# A Helical Minibinder at the Surface of Ribosome-Binding Factor A

The starting design was a 77-residue minibinder that laid two helices against ribosome-binding factor A from an unclassified cyanobacterium. All structures here were modeled, and every effect on binding is a prediction drawn from them, not a measurement.

Target sequence: MSNSRRVSRVAAQIKREISQIILHEIKDERVLSGMVTVTDVDISGDLQHAKVFVSIYGAKDVKASSMAGIKSVTPEIRNHLAHRMRLRRTPELVFMEDNSLEKTTHVLTLLNHLNLQRQNQLDDCSSVQPYSLD

Starting binder: DREEKVAKHFANTREALRQLVEELRAGRMSVAEFRDIADQLYFYMIRFLELNGASEEDRRRAREIYEEMREVAREAQ

Computed backbone of the complex, before any changes:
């Protein structure tokens, strides 16, 4: 088995396991409030270091507190990961907020696309809508 | 105190929903990804409510929000 296939397989497994740990094992209310979602895992070739990218949804102050909560419970997450994966060494974890917009070179084009889609979606919404006044 | 904490959680969940729908409509998120995240949001709502002793009415409200997310996903296919 090639190293690149093994690294990719381990990264996918880490992504799944960390997602489960956050959803099921972490009781920090800051983390629970932030709707924390693991979007990607970038693991080193020697499997000793993993960057765990997360998206956090919600109000601005909740996003900040959730990121702080994740960082404070990182050792607990790593301990759970060690028990779940049966690796000889559990990688060191660094949680990073996913700022994927830096990967796009056309921010203005993206903004225009969002505006056009929002107009069309609102105009073409299904006739069967739940009544909601949020 | 407890009721205020639950109310704030629902308000934040509504904002999270708005952000997710925007990602889906913008094409930055697939329908499959949206469904997966919506399931996780529902689980987060239920866990928060259980930890804070919320009423059956609060649980029903959480399910209504989840059903709304599922409807959005169906319409986007």
């Amino acid at each position: 088995m090639s190293n690149s296939r093994r690294v990719s397989r381990v990264a996918a497994q880490i992504k799944r396991e960390i997602s489960q740990i956050i959803l099921h094992e972490i009781k920090d209310e800051r983390v629970l409030s932030g709707m924390v979602t693991v979007t990607d895992v970038d693991i080193s070739g020697d499997l000793q270091h993993a960057k765990v990218f997360v998206s956090i949804y919600g109000a601005k102050d909740v996003k900040a507190s959730s990121m702080a909560g994740i960082k404070s419970v990182t050792p607990e997450i790593r301990n759970h990961l060690a028990h779940r994966m049966r690796l000889r060494r559990t990688p060191e974890l660094v949680f990073m907020e996913d700022n994927s917009l830096e990967k796009t070179t056309h921010v203005l084009t993206l903004l225009n696309h969002l505006n056009l889609q929002r107009q069309n979606q609102l105009d073409d919404c299904s006739s069967v809508q739940p009544y909601s006044l949020d | 105190d407890r009721e205020e904490k639950v109310a704030k959680h629902f308000a934040n969940t509504r904002e999270a929903l708005r952000q997710l729908v925007e990602e889906l409509r913008a094409g930055r998120m697939s329908v499959a990804e949206f469904r997966d995240i919506a399931d996780q949001l529902y689980f987060y709502m239920i866990r928060f409510l259980e930890l804070n002793g919320a009423s059956e009415e609060d649980r029903r409200r959480a399910r209504e929000i989840y059903e709304e997310m599922r409807e959005v996903a169906r319409e986007a296919q």

The binder's first helix ran from a salt bridge with target Glu29 past target Met35, Tyr57 and Gly58. Its second helix shared the Met35 and Tyr57 patch and continued over target Leu23, His24 and Leu32. Each mutant of the binder was compared with the reference, the best design up to that point, and changes were kept only where stated.

## Ala16Ser and Ile37Thr

Binder Ala16 and Ile37, one on each helix, both rested against target Tyr57. With serine and threonine in their places, the binder was predicted to underperform the reference. Ser16 still met the ring, but Thr37 had no lasting partner. Reduced nonpolar cover of Tyr57 was a plausible cause, though neither change was isolated.

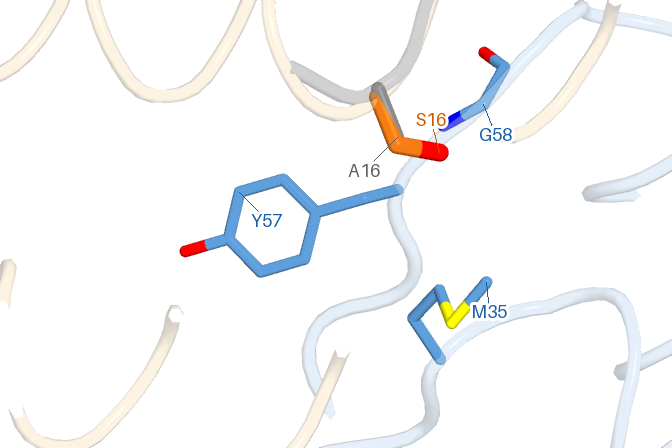
Ala16Ser beside target Met35, Tyr57 and Gly58, with the old side chain gray, the new one orange and target residues blue. Only one of the repeated predictions is pictured each time, with dashes for its possible hydrogen bonds; the text counts only contacts that most of the models share.

## Asn12Leu

On the first helix, Asn12 hydrogen-bonded to the backbone of target Ser33 and Ala59 and touched Gly58 and Val62. The leucine mutant was a far weaker binder in prediction and could not be placed reliably. Leucine's side chain cannot form hydrogen bonds, so a bridge between two target segments was probably lost.

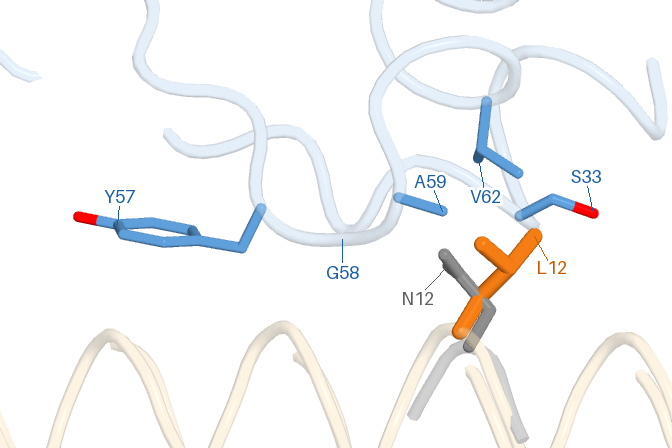
Asn12Leu among target Ser33, Gly58, Ala59 and Val62.

## Lys5Asp

Binder Lys5 supplied the salt bridge to target Glu29. With aspartate there, predicted binding deteriorated sharply, and no dependable binding mode emerged. Reversing the charge likely turned attraction into repulsion.

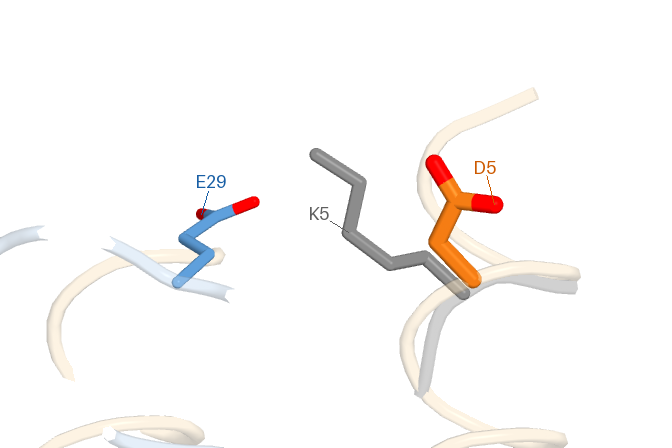
Lys5Asp opposite target Glu29.

## Ala16Phe and Ile37Met

Binder Ala16 and Ile37, the pair against target Tyr57, received longer side chains. With both changes included, the binder was expected to fall far below the reference. Phe16 reached target Met35 and Tyr57, but Met37 made no stable contact, and the binder shifted, losing the bond from its Asn12 to target Ala59. Crowding may have displaced it.

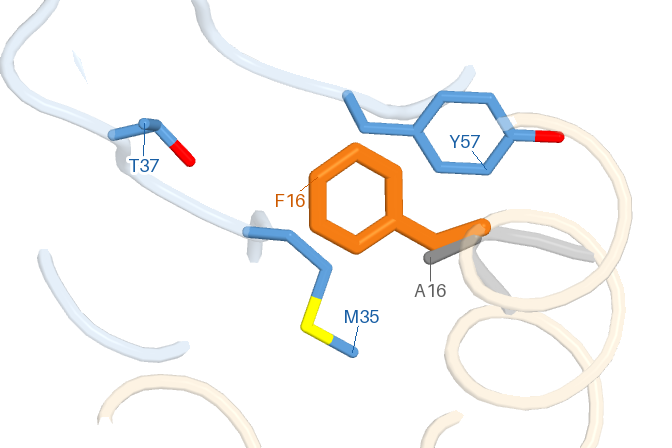
Ala16Phe near target Met35, Thr37 and Tyr57.

## Glu15Phe

Glu15, on the first helix, lay against target Gly58. The phenylalanine mutant was modeled as a much weaker binder, with no trustworthy placement. The ring may have been too bulky so near the target's backbone, though no contacts were available to confirm this.

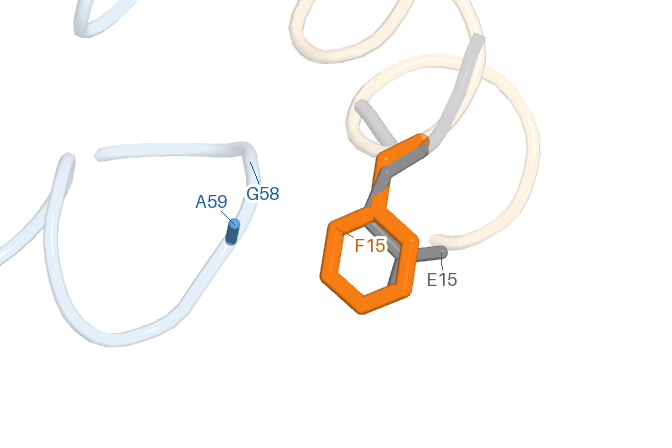
Glu15Phe beside target Gly58 and Ala59.

## Arg28Leu

Arg28, in the loop between the binder's two contact helices, had no regular partner on the target. With leucine there, predicted binding improved, and the mutant became the reference. Leu28 settled against target Thr104 and Thr105, while binder Glu23 gained a hydrogen bond to target Tyr57. A compact nonpolar side chain probably suited the threonine methyl groups, extending the interface onto another target helix.

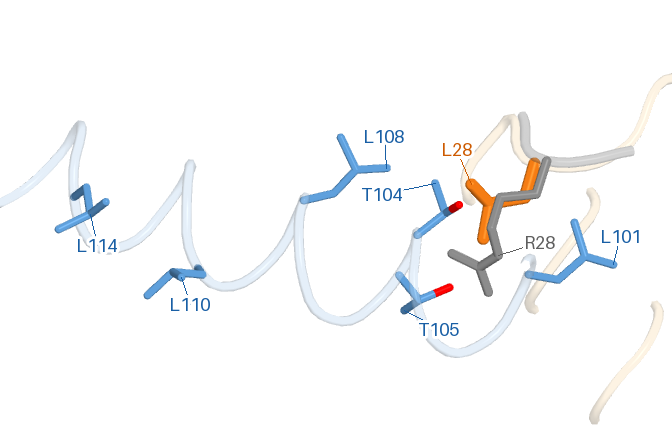
Arg28Leu facing target Thr104, Thr105 and Leu108.

## Ile37Met

Binder Ile37, which touched target Tyr57, was now changed alone. With methionine included, the binder was predicted to outbind the reference, and the change was kept alongside Leu28. Met37 spanned target Met35 and Tyr57, and binder Lys8 gained a salt bridge to target Asp61. The flexible, unbranched chain apparently fitted this patch better. That cast suspicion on Phe16 in the earlier pair, although that mutant also lacked Leu28.

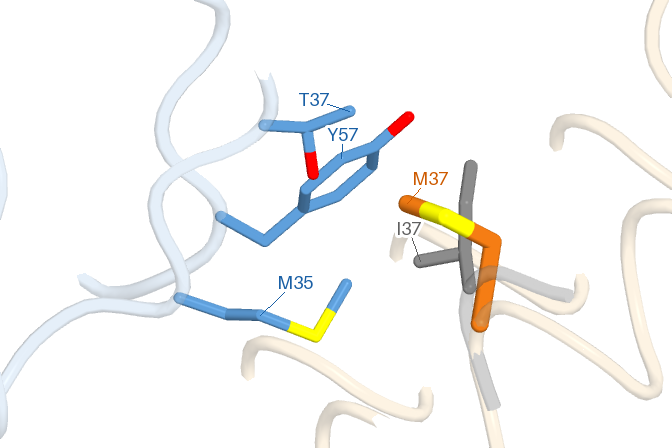
Ile37Met with target Met35, Thr37 and Tyr57.

## Val21Thr

Val21, on the first helix, made no sustained contact with the target. The threonine mutant was about equal to the reference in computed binding. Thr21 also stayed clear of the target, which probably explained the tolerance.

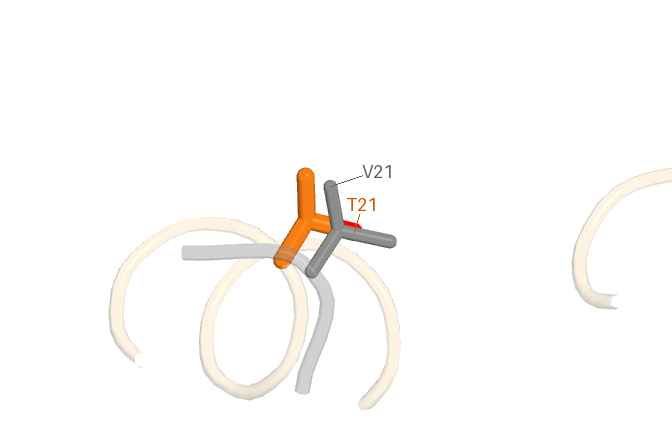
Val21Thr, with no target residue near enough to be drawn.

## Phe48Tyr

Phe48, on the second helix, only grazed target Glu29 and Leu32. With tyrosine there, predicted binding held steady. Tyr48 lay more fully against both and reached target Ser33, but the added contact brought no evident benefit.

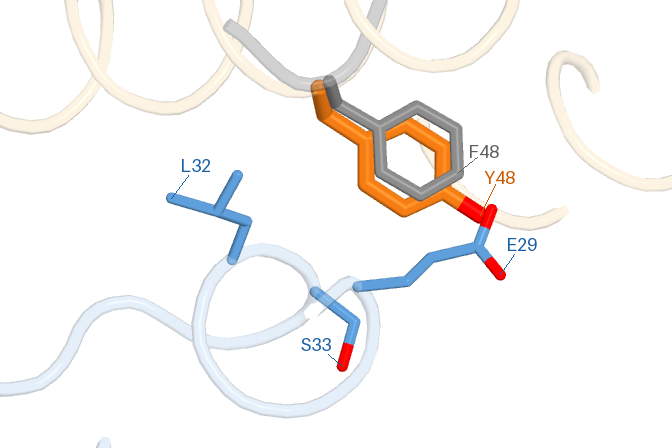
Phe48Tyr beside target Glu29, Leu32 and Ser33.

## Asn12Val and Phe43Gln

Binder Asn12 linked the backbones of target Ser33 and Ala59, while binder Phe43 covered target Leu23 and His24. Carrying both changes, the binder was expected to trail the reference badly, and its position became uncertain. Loss of the asparagine's hydrogen bonds would agree with Asn12Leu, but removing the aromatic ring could also have contributed.

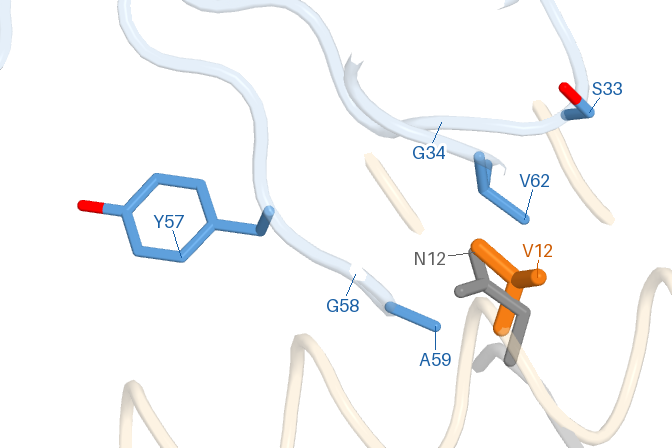
Asn12Val among target Ser33, Gly58, Ala59 and Val62.

## Leu41His

Leu41, on the second helix, pressed against target Met35. The histidine mutant was predicted to be a far weaker binder. His41 kept that contact, while binder Gln19 parted from target Tyr57. A polar ring was probably a poor substitute for leucine against the nonpolar methionine.

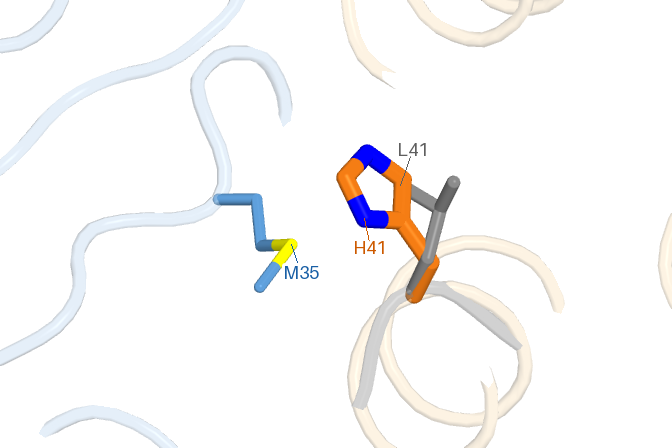
Leu41His against target Met35.

## Glu23Val

Late in the first helix, Glu23 lay along target Tyr57 and hydrogen-bonded to it. With valine there, computed binding deteriorated. Val23 merely brushed target Thr105, and binder Gln19 also lost contact with Tyr57. Valine seemingly lacked the reach and polarity to engage the tyrosine.

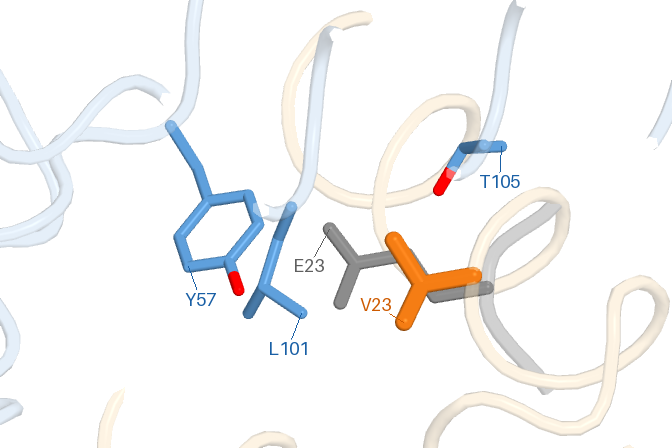
Glu23Val near target Tyr57, Leu101 and Thr105.

## Ala26Phe and Tyr44Asn

Ala26, at the end of the first helix, had no consistent target contact. Tyr44, on the second, touched target Leu23, Leu32 and Met35 and hydrogen-bonded to the backbone of Val36. With both changes included, the binder was predicted to surpass the reference, and replaced it.

Phe26 lay across target Thr105, Leu108 and Thr109, and binder Glu22 gained a hydrogen bond to Thr109. Asn44 touched target Leu32 and bonded to its backbone. Wider coverage of the target helix may have outweighed the lost tyrosine contacts, but neither change could be credited alone.

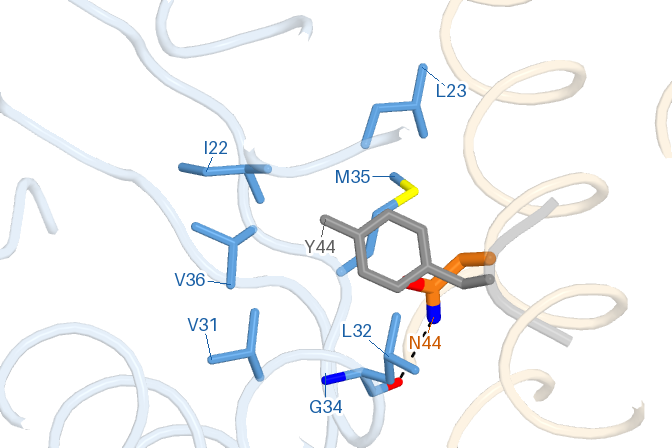
Tyr44Asn among target Leu23, Leu32, Met35 and Val36.

## Phe48Tyr with Phe26 and Asn44

In the new reference, binder Phe48 rested on target Leu32. The tyrosine mutant was essentially no different in predicted binding. Tyr48 touched target Glu29, Leu32 and Ser33 and hydrogen-bonded to Glu29, but binder Asn52 lost its own bond to that glutamate. One bond may simply have replaced another.

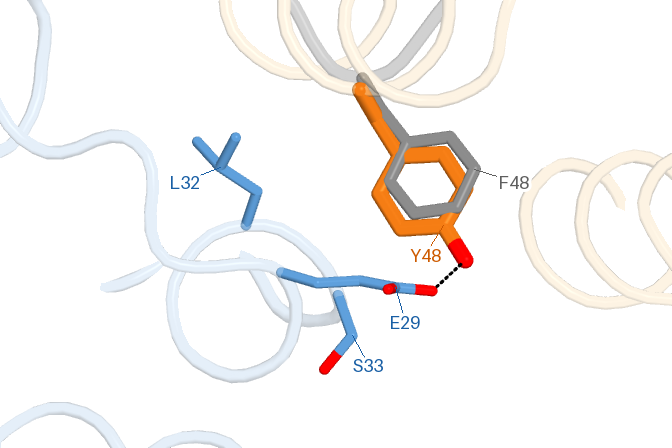
Phe48Tyr with target Glu29, Leu32 and Ser33.

## His9Tyr

His9, on the first helix, skimmed target Leu32 and Ser33. With tyrosine there, modeled binding stayed level. Tyr9 leaned on Ser33 while binder Phe48 left target Leu32, suggesting an even exchange.

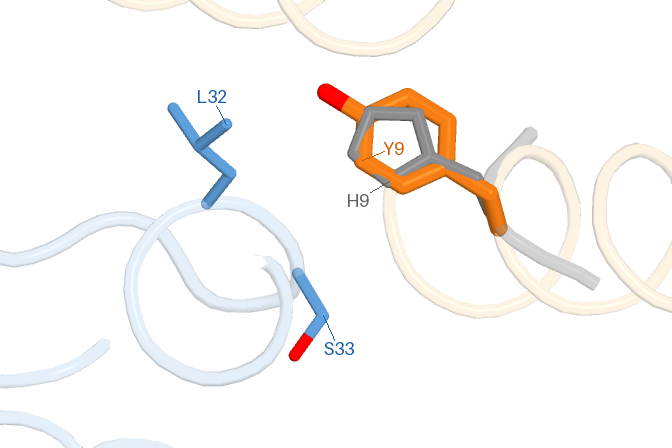
His9Tyr beside target Leu32 and Ser33.

## Leu41His with Phe26 and Asn44

Binder Leu41 still lay against target Met35. With histidine in its place, the binder was expected to underperform the reference. His41 retained the contact, but other interactions lapsed, including the bond from binder Glu22 to target Thr109. The penalty was milder than before, yet again suggested a preference for a nonpolar side chain.

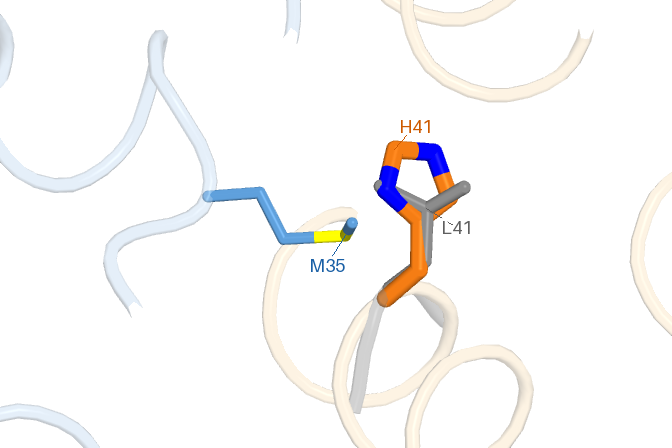
Leu41His next to target Met35.

## Asn12Leu in the Four-Change Background

Binder Asn12 still held the backbones of target Ser33 and Ala59. The leucine mutant was again a far weaker binder in prediction. Leu12 made only glancing contacts, the binder shifted, and its Gln19 lost a hydrogen bond to the backbone of target Gly58. The asparagine appeared to keep the first helix in register, even in the enlarged interface.

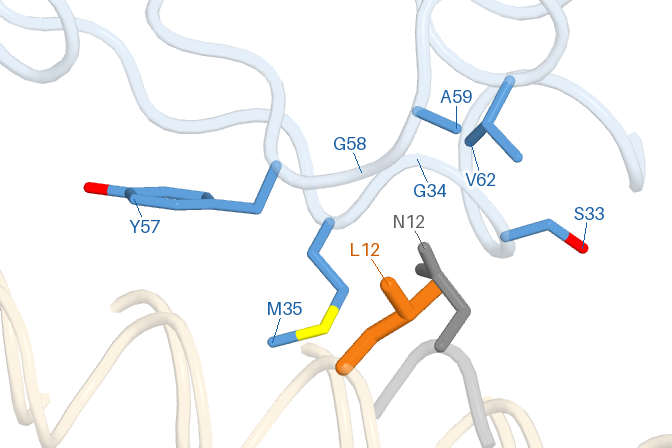
Asn12Leu near target Ser33, Met35, Tyr57, Gly58 and Ala59.

## Leu20Ile and Asn52Lys

Leu20, on the first helix, touched target Met35 and Tyr57, while Asn52, on the second, hydrogen-bonded to target Glu29. With both changed, predicted binding held steady. Ile20 kept only Tyr57, binder Gln40 picked up Met35, and Lys52 formed a salt bridge with Glu29. Gains and losses may have cancelled.

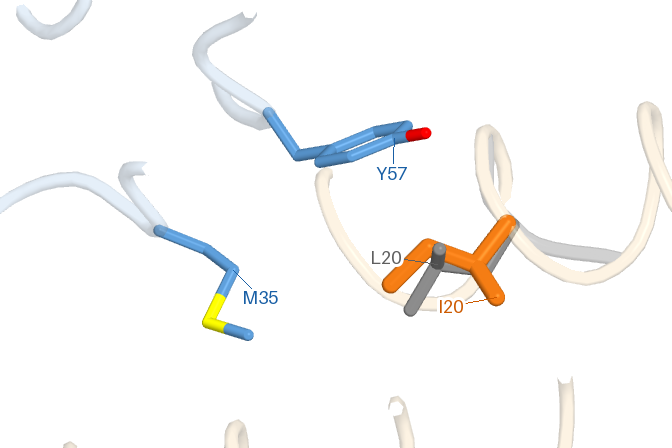
Leu20Ile beside target Met35 and Tyr57.

## Leu20Tyr

Binder Leu20, spanning target Met35 and Tyr57, was changed to tyrosine. This mutant was computed to bind far more weakly than the reference. Tyr20 touched only Tyr57, and binder Asn52 lost its bond to target Glu29. Because Ile20 had also given up Met35 in a tolerated pair, tyrosine's bulk or polarity was the likelier cause.

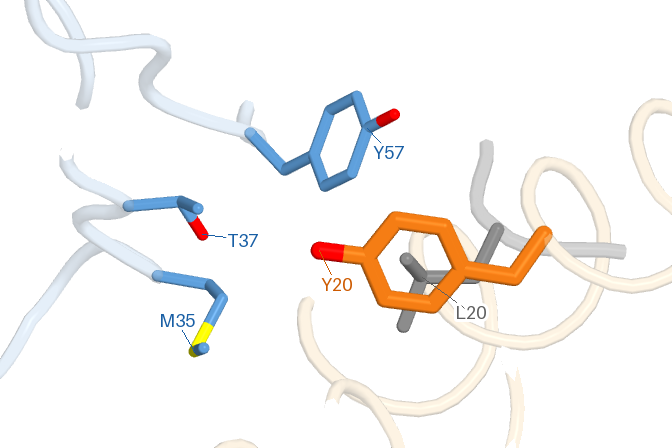
Leu20Tyr near target Met35, Thr37 and Tyr57.

## The Resulting Design and the Target's Preferences

The best design carried Ala26Phe, Arg28Leu, Ile37Met and Tyr44Asn. Its interface was modeled with confidence, and it was predicted to bind far better than the starting design.

Final binder: DREEKVAKHFANTREALRQLVEELRFGLMSVAEFRDMADQLYFNMIRFLELNGASEEDRRRAREIYEEMREVAREAQ

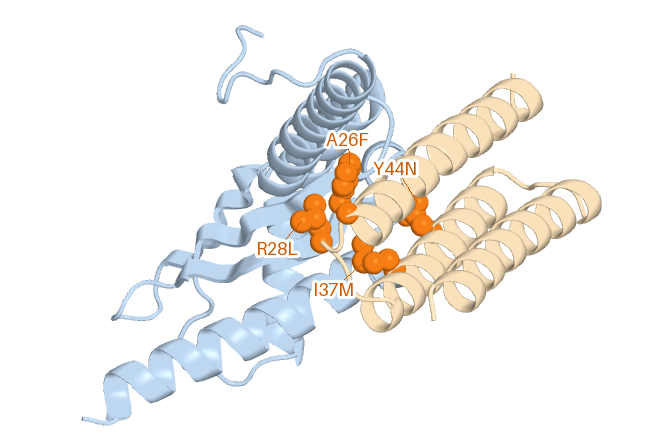
The final complex, with the target pale blue, the binder pale orange and side chains that differ from the start as orange spheres.

The predictions favored a nonpolar center over target Met35 and Tyr57, built from a small residue at binder position 16 and medium-sized ones at 20, 37 and 41. Around it, they favored specific polar partners: binder Asn12 for the backbone of target Ser33 and Ala59, binder Lys5 for target Glu29, and binder Glu23 for target Tyr57. They also favored hydrophobic reach toward target residues 104 to 109, through binder Leu28 and possibly Phe26, which was tested only together with Asn44.

The predictions disfavored a nonpolar residue at binder position 12, a negative charge at 5, histidine at 41, and aromatic bulk at 15, 20 and probably 16. Extra contact from tyrosine at 9 or 48 brought no computed advantage.